The target is a DUF2017 domain-containing protein from Opitutae.

Target sequence: MREVALPLLDDVLRELSGQDSPDERRYLPPPDDPELRETWIENLREDHHSDLAASRRLVQDPSLGTDEPLSIEPEAAESALRGLTAARLRLRELHLVDMTDSSLEEGDFEFEKLNSREQQGYLAYALAAALQENLVLLLGP

Starting antibody Fv, numbered sequentially along each chain: VH: EVQLVESGGGLVKPGGSLRLSCAASGYTISYYYMHWVRQAPGKGLEWIGYIFSGIGLIHYNEKFKTRFTISVDKAKNSAYLQMNSLRAEDTAVYYCTRIEGPYGHLLYWGQGTLVTVSS VL: DIQMTQSPSSLSASVGDRVTITCRASEDISKYLAWYQQKPGKVPKLLIYDASNLQTGVPSRFSGTGSGTDYTLTISSLQPEDVATYFCQQDKSVDITFGQGTKLEIK

This is the structural model for those sequences.
């Protein structure tokens, strides 16, 4: 299962990386000053790309397919968590639109009755969630 | 570079059988849904079914599921369409095609292989 | 199955014309719709996915719109190389289906 879900998740992260703008409405309102607003937008784009790059490095790490321990710096782990959150949100918007949050979190559905988009979306979504759990455990209390 | 190459088409009599092959290169076939689609001469596209061999999922258009079987040989990185009890209306170009990422659109297409069912 | 009905079945238009082709689904497909171009003697080529996203390498004169059951492919300025049959395809249901096709000719 993980082996087939990794390429799917990497494809989502790659698509998000190709998009120029994060959803600005998820952040605080932009400053009224045009120069501050320009700087604010540039910072959002840089953070967005940095987070997605961190998530892609994680997904592409060869150790995920092995018993070897994953080594990741705490700041990179936090950045990857945010990138994986963006991927999970994108998957819900595109592929899992008819599924409720509770059904996705609890697995309360018949996988084989989903359409192929939902099946693939769920596999990528579930892997992203599992990677986030592992990163949270690595970061500790 | 992703490539799909169909083979095994030809002339067959009604009631006969034929196995089509789809050789995939540039990716691992078990990681993506792979579809069979056909097109009768001068007609539109008709979906036959898909296989996602990485988790053992196969799904058929009901029209074909009693006569057609989709399979994968992972060692050869190839898919197959076994067609039995062929009829004249099965005359078509048969394509293997692959989705892009977690989507349902068909980005990569082979060149197609012609199957002619005729006395 | 979700039935996909294209209109018109064929059309002729002049170079430079704005061309629209419609696709109607028998039920809501949540923008899970792709458009394909098939030039004579060639294999189908993806143009648009998820109703409105232009595939890489496709000319910007192609665009898609729609929601629910009604979808439109637009060619803003028809070119000679756009002679082809155009197909829509849904992936909302477990079984995917194609529209019957729209044949576009220059005249």
């Amino acid at each position: 299962m993980r082996e087939v879900a990794l390429p799917l998740l990497d494809d989502v992260l790659r698509e998000l990386s190709g998009q120029d703008s994060p959803d600005e409405r998820r952040y605080l309102p932009p400053p009224d000053d045009p120069e501050l607003r320009e700087t604010w937008i540039e910072n959002l784009r840089e953070d967005h790309h940095s987070d997605l790059a961190a998530s892609r490095r994680l997904v592409q790490d060869p150790s995920l397919g092995t018993d070897e321990p994953l080594s990741i710096e705490p700041e990179a782990a936090e950045s990857a968590l945010r990138g994986l959150t963006a991927a999970r949100l994108r998957l819900r918007e595109l592929h899992l639109v008819d599924m409720t949050d509770s059904s996705l979190e609890e697995g309360d559905f018949e996988f084989e009755k989903l359409n192929s988009r939902e099946q693939q979306g769920y596999l990528a979504y579930a892997l992203a969630a599992a990677l986030q759990e592992n990163l949270v455990l690595l970061l500790g209390p | 570079e992703v490539q799909l190459v169909e083979s095994g088409g030809g002339l067959v009599k009604p009631g006969g059988s034929l196995r089509l092959s789809c050789a995939a290169s540039g990716y691992t076939i078990s990681y993506y849904y792979m579809h069979w689609v056909r097109q009768a001469p001068g007609k539109g596209l008709e979906w036959i079914g898909y296989i996602f061999s990485g988790i053992g999922l196969i799904h058929y258009n009901e029209k074909f599921k009693t006569r057609f079987t989709i399979s994968v040989d992972k060692a050869k990185n190839s898919a197959y369409l076994q067609m039995n009890s062929l009829r004249a209306e099965d005359t078509a170009v048969y394509y293997c095609t692959r989705i892009e990422g977690p989507y349902g659109h068909l980005l990569y297409w082979g060149q197609g292989t012609l199957v002619t069912v005729s006395s | 199955d979700i039935q996909m009905t294209q209109s018109p079945s064929s059309l002729s238009a002049s170079v430079g014309d704005r061309v629209t082709i419609t696709c109607r689904a028998s039920e809501d497909i949540s923008k899970y719709l792709a458009w394909y171009q098939q030039k004579p003697g060639k294999v189908p080529k993806l143009l648009i996915y998820d109703a409105s996203n232009l595939q890489t390498g496709v000319p910007s004169r192609f665009s898609g719109t729609g929601s629910g059951t009604d979808y439109t492919l637009t060619i803003s300025s028809l070119q000679p190389e756009d002679v082809a049959t155009y197909f829509c395809q849904q992936d909302k249901s477990v079984d995917i289906t194609f529209g019957q096709g729209t044949k576009l000719e220059i005249k």

All structures and effects on binding described here are computed predictions, not measurements.

## Variant 1

Q: VH Phe52, in CDR-H2, rests against target Val4 and Leu123. Does VH Phe52Trp do anything to predicted binding?

A: Yes, it strengthens it greatly and enters the parent sequence. Tryptophan keeps both contacts and adds target Leu8, Gln119 and Gln120, probably because its larger ring better spans these helices.

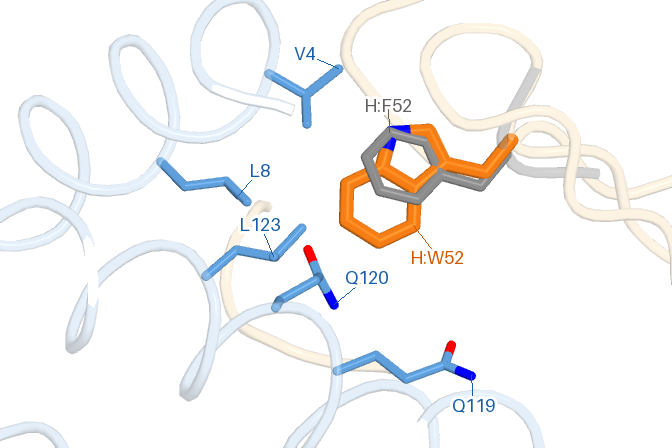
VH Phe52Trp (old side chain gray, new orange) with target Val4, Leu8, Gln119, Gln120 and Leu123 (blue). In every panel, a dashed line is a polar contact in that particular model; the discussion ignores those that don't recur across predictions.

## Variant 2

Q: VH Gly101, in CDR-H3, grazes target Leu8, Asp11 and Gln120. Is VH Gly101Phe expected to increase affinity over the parent sequence?

A: No; a decrease is expected. The ring meets target Leu8, Val12, Gln120 and Gly121, while VH Pro102 trades its contacts for others. In this loop, the ring seems to displace its neighbor.

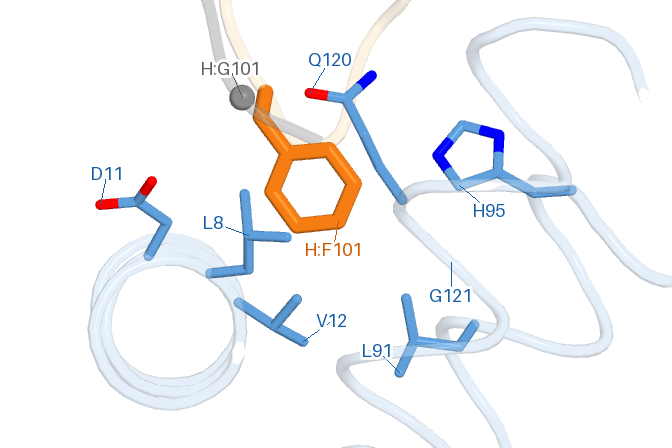
VH Gly101Phe with target Leu8, Val12, Gln120 and Gly121.

## Variant 3

Q: VH Tyr33 hydrogen-bonds to target Gln119, VH Pro102 touches target Val12 and His95, and VL Tyr32 hydrogen-bonds to target Leu94's backbone. Is VH Tyr33Phe + VH Pro102Ile + VL Tyr32Phe predicted to bind less or more avidly?

A: Less avidly. Isoleucine adds target Leu8, but both tyrosine hydrogen bonds vanish with the hydroxyls, which may outweigh that gain.

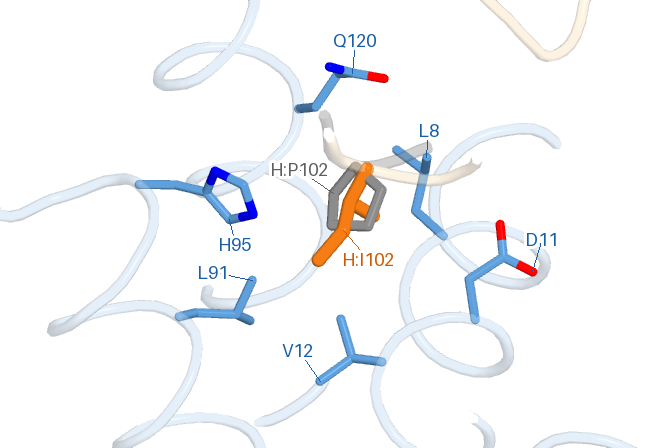
VH Pro102Ile with target Leu8, Val12 and His95.

## Variant 4

Q: VH Leu57 lies against target Glu112, while VH Ser30 and Ile99 skim target Val4 and Gln120, respectively. What's the verdict on VH Ser30Lys + Leu57Ile + Ile99Phe?

A: Unfavorable: much weaker predicted binding. Lysine pairs with target Glu3 and phenylalanine reaches target Ser116 and Arg117, but isoleucine makes little contact. CDR-H3 loses its packing against target His95, perhaps pushed by the new ring.

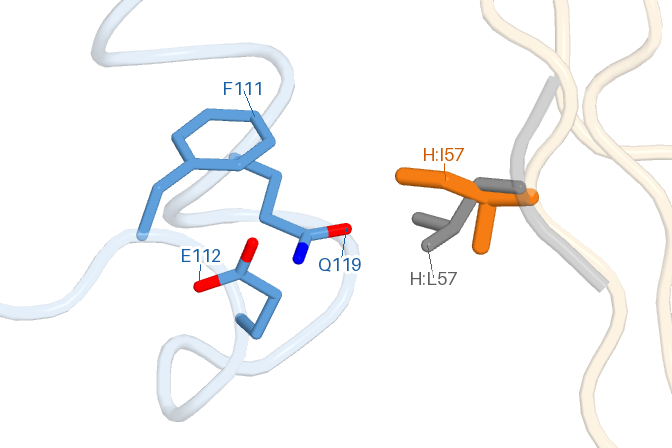
VH Leu57Ile with target Phe111, Glu112 and Gln119.

## Variant 5

Q: VH Tyr31 touches target Glu3 and Pro7, VH Trp52 spans target Leu8 and Leu123, and VH Ser53 has no steady partner. Would VH Tyr31Asp + Trp52Phe + Ser53Ala hold the target more firmly?

A: No, far less firmly, as modelled. Phenylalanine retains only target Val4, aspartate sits loosely by the like-charged target Glu3, and alanine adds no contact. Lost aromatic packing is the likely cost.

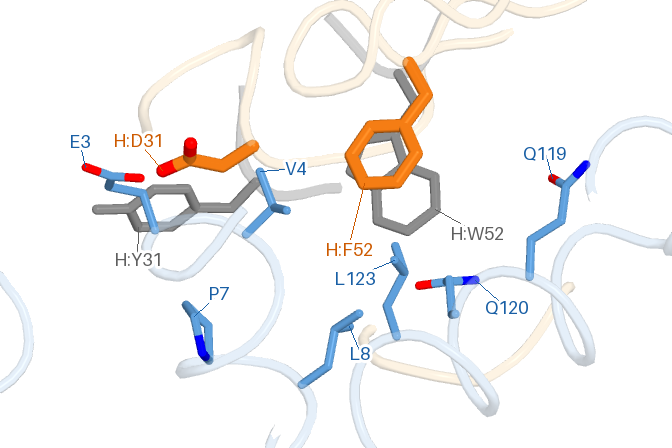
VH Trp52Phe + Tyr31Asp with target Glu3, Val4, Pro7 and Leu123.

## Variant 6

Q: VH Tyr31 contacts target Glu3 and Pro7, VH Pro102 contacts target Val12 and His95, and VL Val94 brushes the target's Lys113 loop. Does VH Tyr31Leu + VH Pro102Phe + VL Val94Ala affect predicted binding?

A: Yes, it strengthens it, and all three mutations join the parent sequence. Phenylalanine settles among target Leu8, Val12, Leu91, His95, Gln120 and Gly121; leucine meets target Val4, and alanine target Lys113. VH Tyr50 gains a hydrogen bond to target Gln119. Filling the largely hydrophobic pocket plausibly helps, though no mutation is isolated.

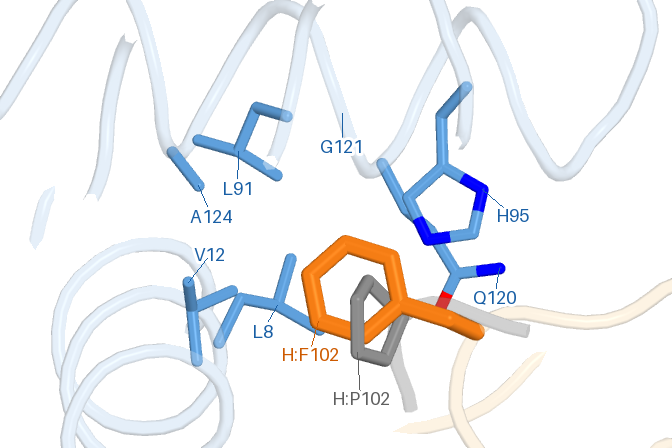
VH Pro102Phe with target Leu8, Val12, Leu91 and His95.

## Variant 7

Q: VH Tyr50 bonds to target Gln119, VH Leu57 touches target Phe111 and Glu112, and VH Phe102 fills the pocket. Is VH Tyr50His + Leu57Ala + Phe102Tyr expected to increase affinity?

A: No; a decrease is expected. The new tyrosine shifts to hydrogen-bond with target Glu15 and Arg90, while histidine and alanine lose contact, apparently too short to reach.

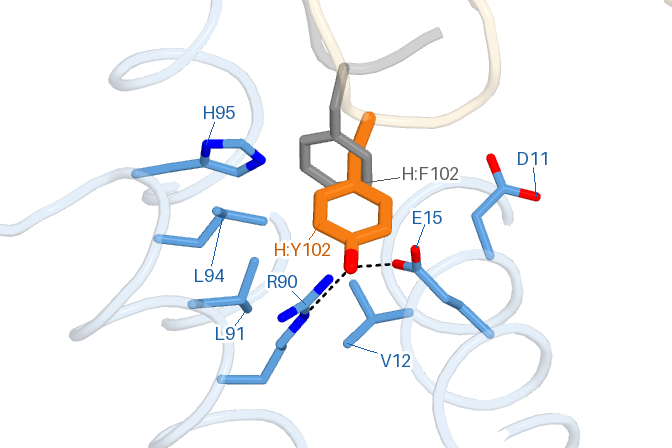
VH Phe102Tyr with target Glu15, Arg90 and His95.

## Variant 8

Q: VH Tyr33 bonds to target Gln119, VH Ile55 touches target Val4, Phe111 and Leu123, and VH Phe102 occupies the pocket. Is VH Tyr33Phe + Ile55Phe + Phe102Asn predicted to bind less or more avidly?

A: Less avidly. VH Phe55 swaps target Val4 for Met1, and asparagine bonds to target Leu8's backbone. An underfilled pocket and lost hydrogen bonds to target Gln119 probably count for more.

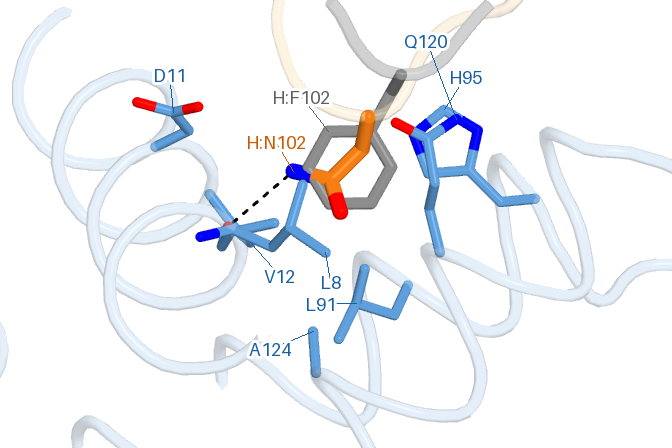
VH Phe102Asn with target Leu8, His95 and Gln120.

## Variant 9

Q: VH Ile55 contacts target Val4, Phe111 and Leu123. VL Lys92 salt-bridges target Asp98, and VL Ser93 grazes target Asn115. What's the verdict on VH Ile55Leu + VL Lys92Leu + VL Ser93Leu?

A: Unfavorable: much weaker predicted binding. The antibody cannot be placed reliably on the target, so contacts cannot explain the result.

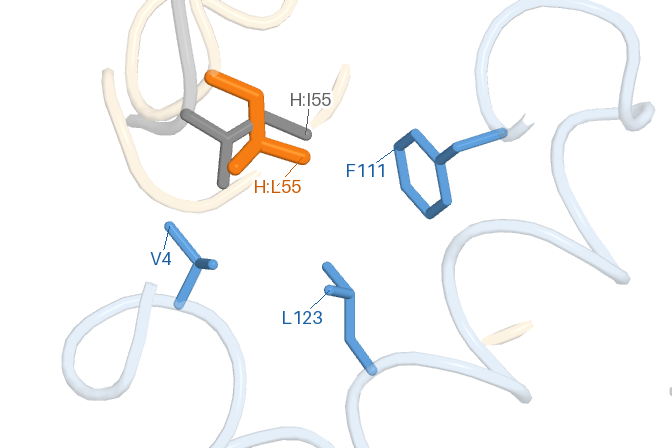
VH Ile55Leu with target Val4, Phe111 and Leu123.

## Variant 10

Q: VH His59 skims target Glu112; in CDR-L3, VL Asp91 salt-bridges target Arg117 and VL Ala94 touches target Lys113. Would VH His59Ser + VL Asp91Trp + VL Ala94Gln hold on more firmly?

A: No, a looser hold is predicted. Serine and glutamine make little or no contact. Tryptophan lies against target Arg117, probably a poor substitute for an opposite charge.

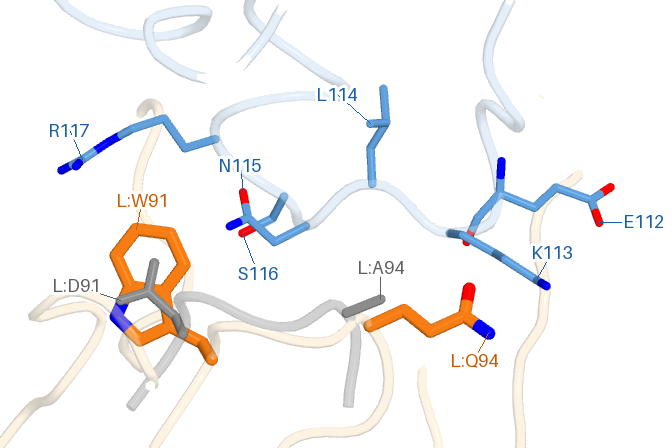
VL Asp91Trp + Ala94Gln with target Lys113 and Arg117.

## Variant 11

Q: VH Tyr33 bonds to target Gln119, while VL Tyr32 flanks target Arg117 and VL Asp50 salt-bridges it. Does VH Tyr33Phe + VL Tyr32Asn + VL Asp50Phe affect predicted binding?

A: Yes, it weakens it sharply. Asparagine hydrogen-bonds to target Arg117, but seemingly cannot offset losing the salt bridge and the bonds to target Gln119.

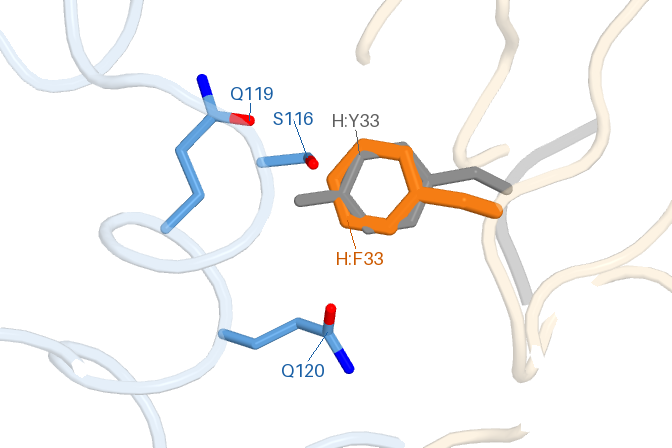
VH Tyr33Phe with target Ser116, Gln119 and Gln120.

## Variant 12

Q: VH Tyr33 bonds to target Gln119, VH Trp52 spans the helices, and VH Ile99 brushes target Gln120. Is VH Tyr33Phe + Trp52Ser + Ile99Asp expected to increase affinity?

A: No; a decrease is expected. Aspartate bonds to target Gln120 and phenylalanine reaches target Leu123, but the missing tryptophan ring and tyrosine hydroxyl likely cost more.

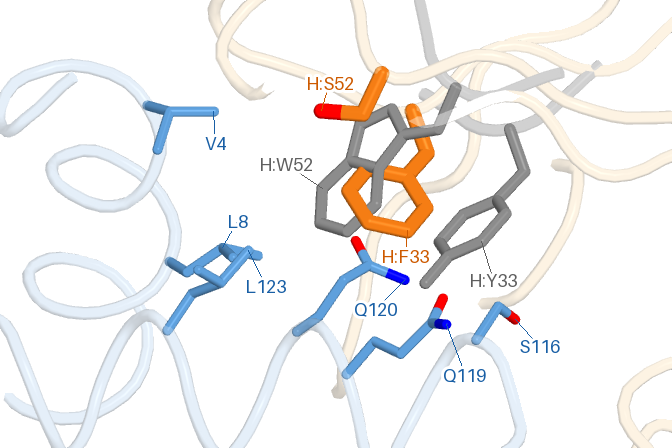
VH Tyr33Phe + Trp52Ser with target Val4, Gln119 and Leu123.

## Variant 13

Q: VH Phe102 fills the pocket, VH Gly104 grazes target Ser116 and Arg117, and VL Ala94 touches target Lys113. Is VH Phe102Pro + VH Gly104Ser + VL Ala94Leu predicted to bind less or more avidly?

A: Far less avidly. Serine hydrogen-bonds to target Ser116, Arg117 and Gln120, but proline packs only against target Val12 and leucine sits loosely. Polar contacts apparently cannot replace the lost packing.

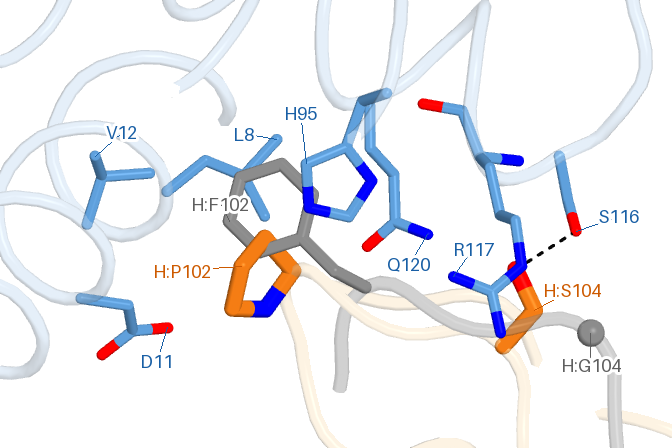
VH Phe102Pro + Gly104Ser with target Val12, Ser116 and Gln120.

## Variant 14

Q: VH Ile55 touches target Val4, Phe111 and Leu123, while VL Tyr32 and Asp50 engage target Arg117. Would VH Ile55His + VL Tyr32Phe + VL Asp50Leu hold on more firmly?

A: No, much less firmly, as modelled. Histidine trades target Val4 for Met1, and both VL replacements reach target Leu94. Likely costs are the broken salt bridge and VH Phe102 slipping off target Leu8 and Leu91.

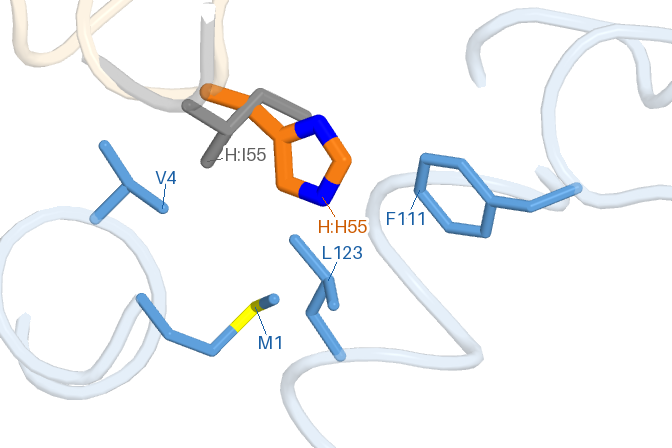
VH Ile55His with target Met1, Val4, Phe111 and Leu123.

## Variant 15

Q: VH Phe102 sits among target Leu8, Val12, Leu91 and His95. What's the verdict on VH Phe102Trp?

A: Indifferent: no real change is predicted, so the parent sequence stays. Tryptophan keeps the packing and bonds to target Asp11, while VH Gly101 loses its backbone bond to target Gln120, perhaps an even trade.

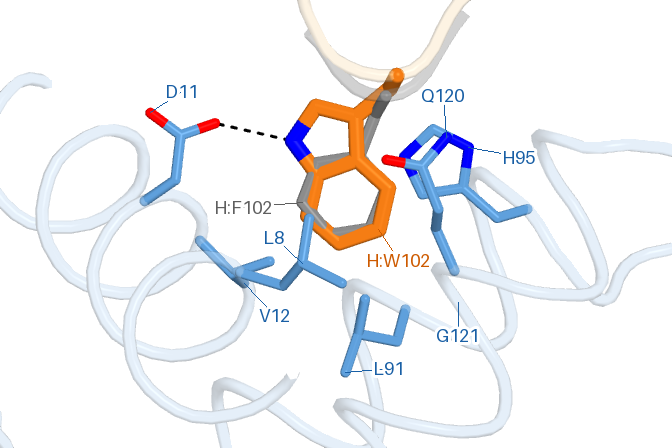
VH Phe102Trp with target Leu8, Asp11, Leu91 and His95.

## Variant 16

Q: VH Gly101's backbone bonds to target Gln120; VL Ser30 and Ile96 lack steady target contacts. Does VH Gly101Phe + VL Ser30Lys + VL Ile96Leu affect predicted binding?

A: Yes, it strengthens it, and all three mutations are kept. Lysine salt-bridges target Asp98, and leucine makes no lasting contact. Unlike in variant 2, VH Phe101 covers target Pro7, Leu8 and Asp11, perhaps because VH Phe102 now holds the pocket. Each mutation's share is unknown.

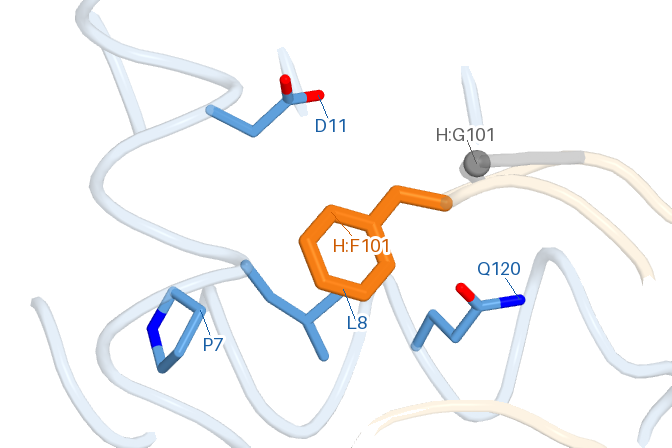
VH Gly101Phe with target Pro7, Leu8, Asp11 and Gln120.

## What the predictions favor

Variant 16 is the overall best, predicted to bind far better than the start. It carries VH Tyr31Leu + Phe52Trp + Gly101Phe + Pro102Phe and VL Ser30Lys + Val94Ala + Ile96Leu.

Final sequence: VH: EVQLVESGGGLVKPGGSLRLSCAASGYTISLYYMHWVRQAPGKGLEWIGYIWSGIGLIHYNEKFKTRFTISVDKAKNSAYLQMNSLRAEDTAVYYCTRIEFFYGHLLYWGQGTLVTVSS VL: DIQMTQSPSSLSASVGDRVTITCRASEDIKKYLAWYQQKPGKVPKLLIYDASNLQTGVPSRFSGTGSGTDYTLTISSLQPEDVATYFCQQDKSADLTFGQGTKLEIK

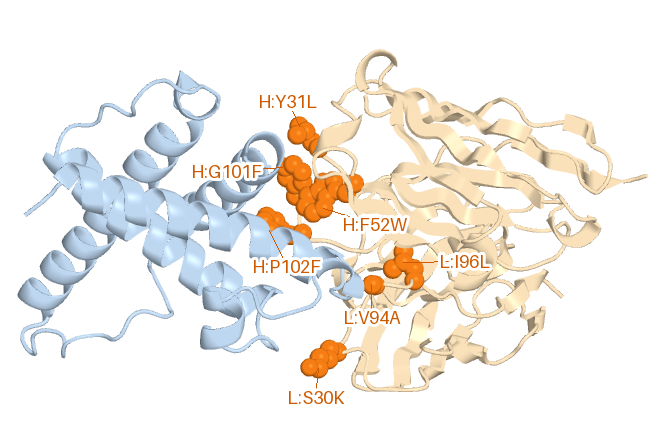
The final complex, target pale blue and binder pale orange, with mutated side chains as orange spheres.

The predictions favor large aromatics against the target's helices: tryptophan at VH 52, the only isolated gain, and phenylalanine or tryptophan at VH 102. Phenylalanine at VH 101 appears to fit once that pocket is filled.

Combined mutations also suggest keeping hydrophobic VH Ile55 and Leu57 against target Phe111, the hydroxyls of VH Tyr33 and Tyr50 at target Gln119, acidic VL Asp50 and Asp91 at target Arg117, and a VL lysine near target Asp98. They argue against shrinking the aromatic anchors, even for new hydrogen bonds, and against replacing salt-bridge partners with hydrophobic side chains.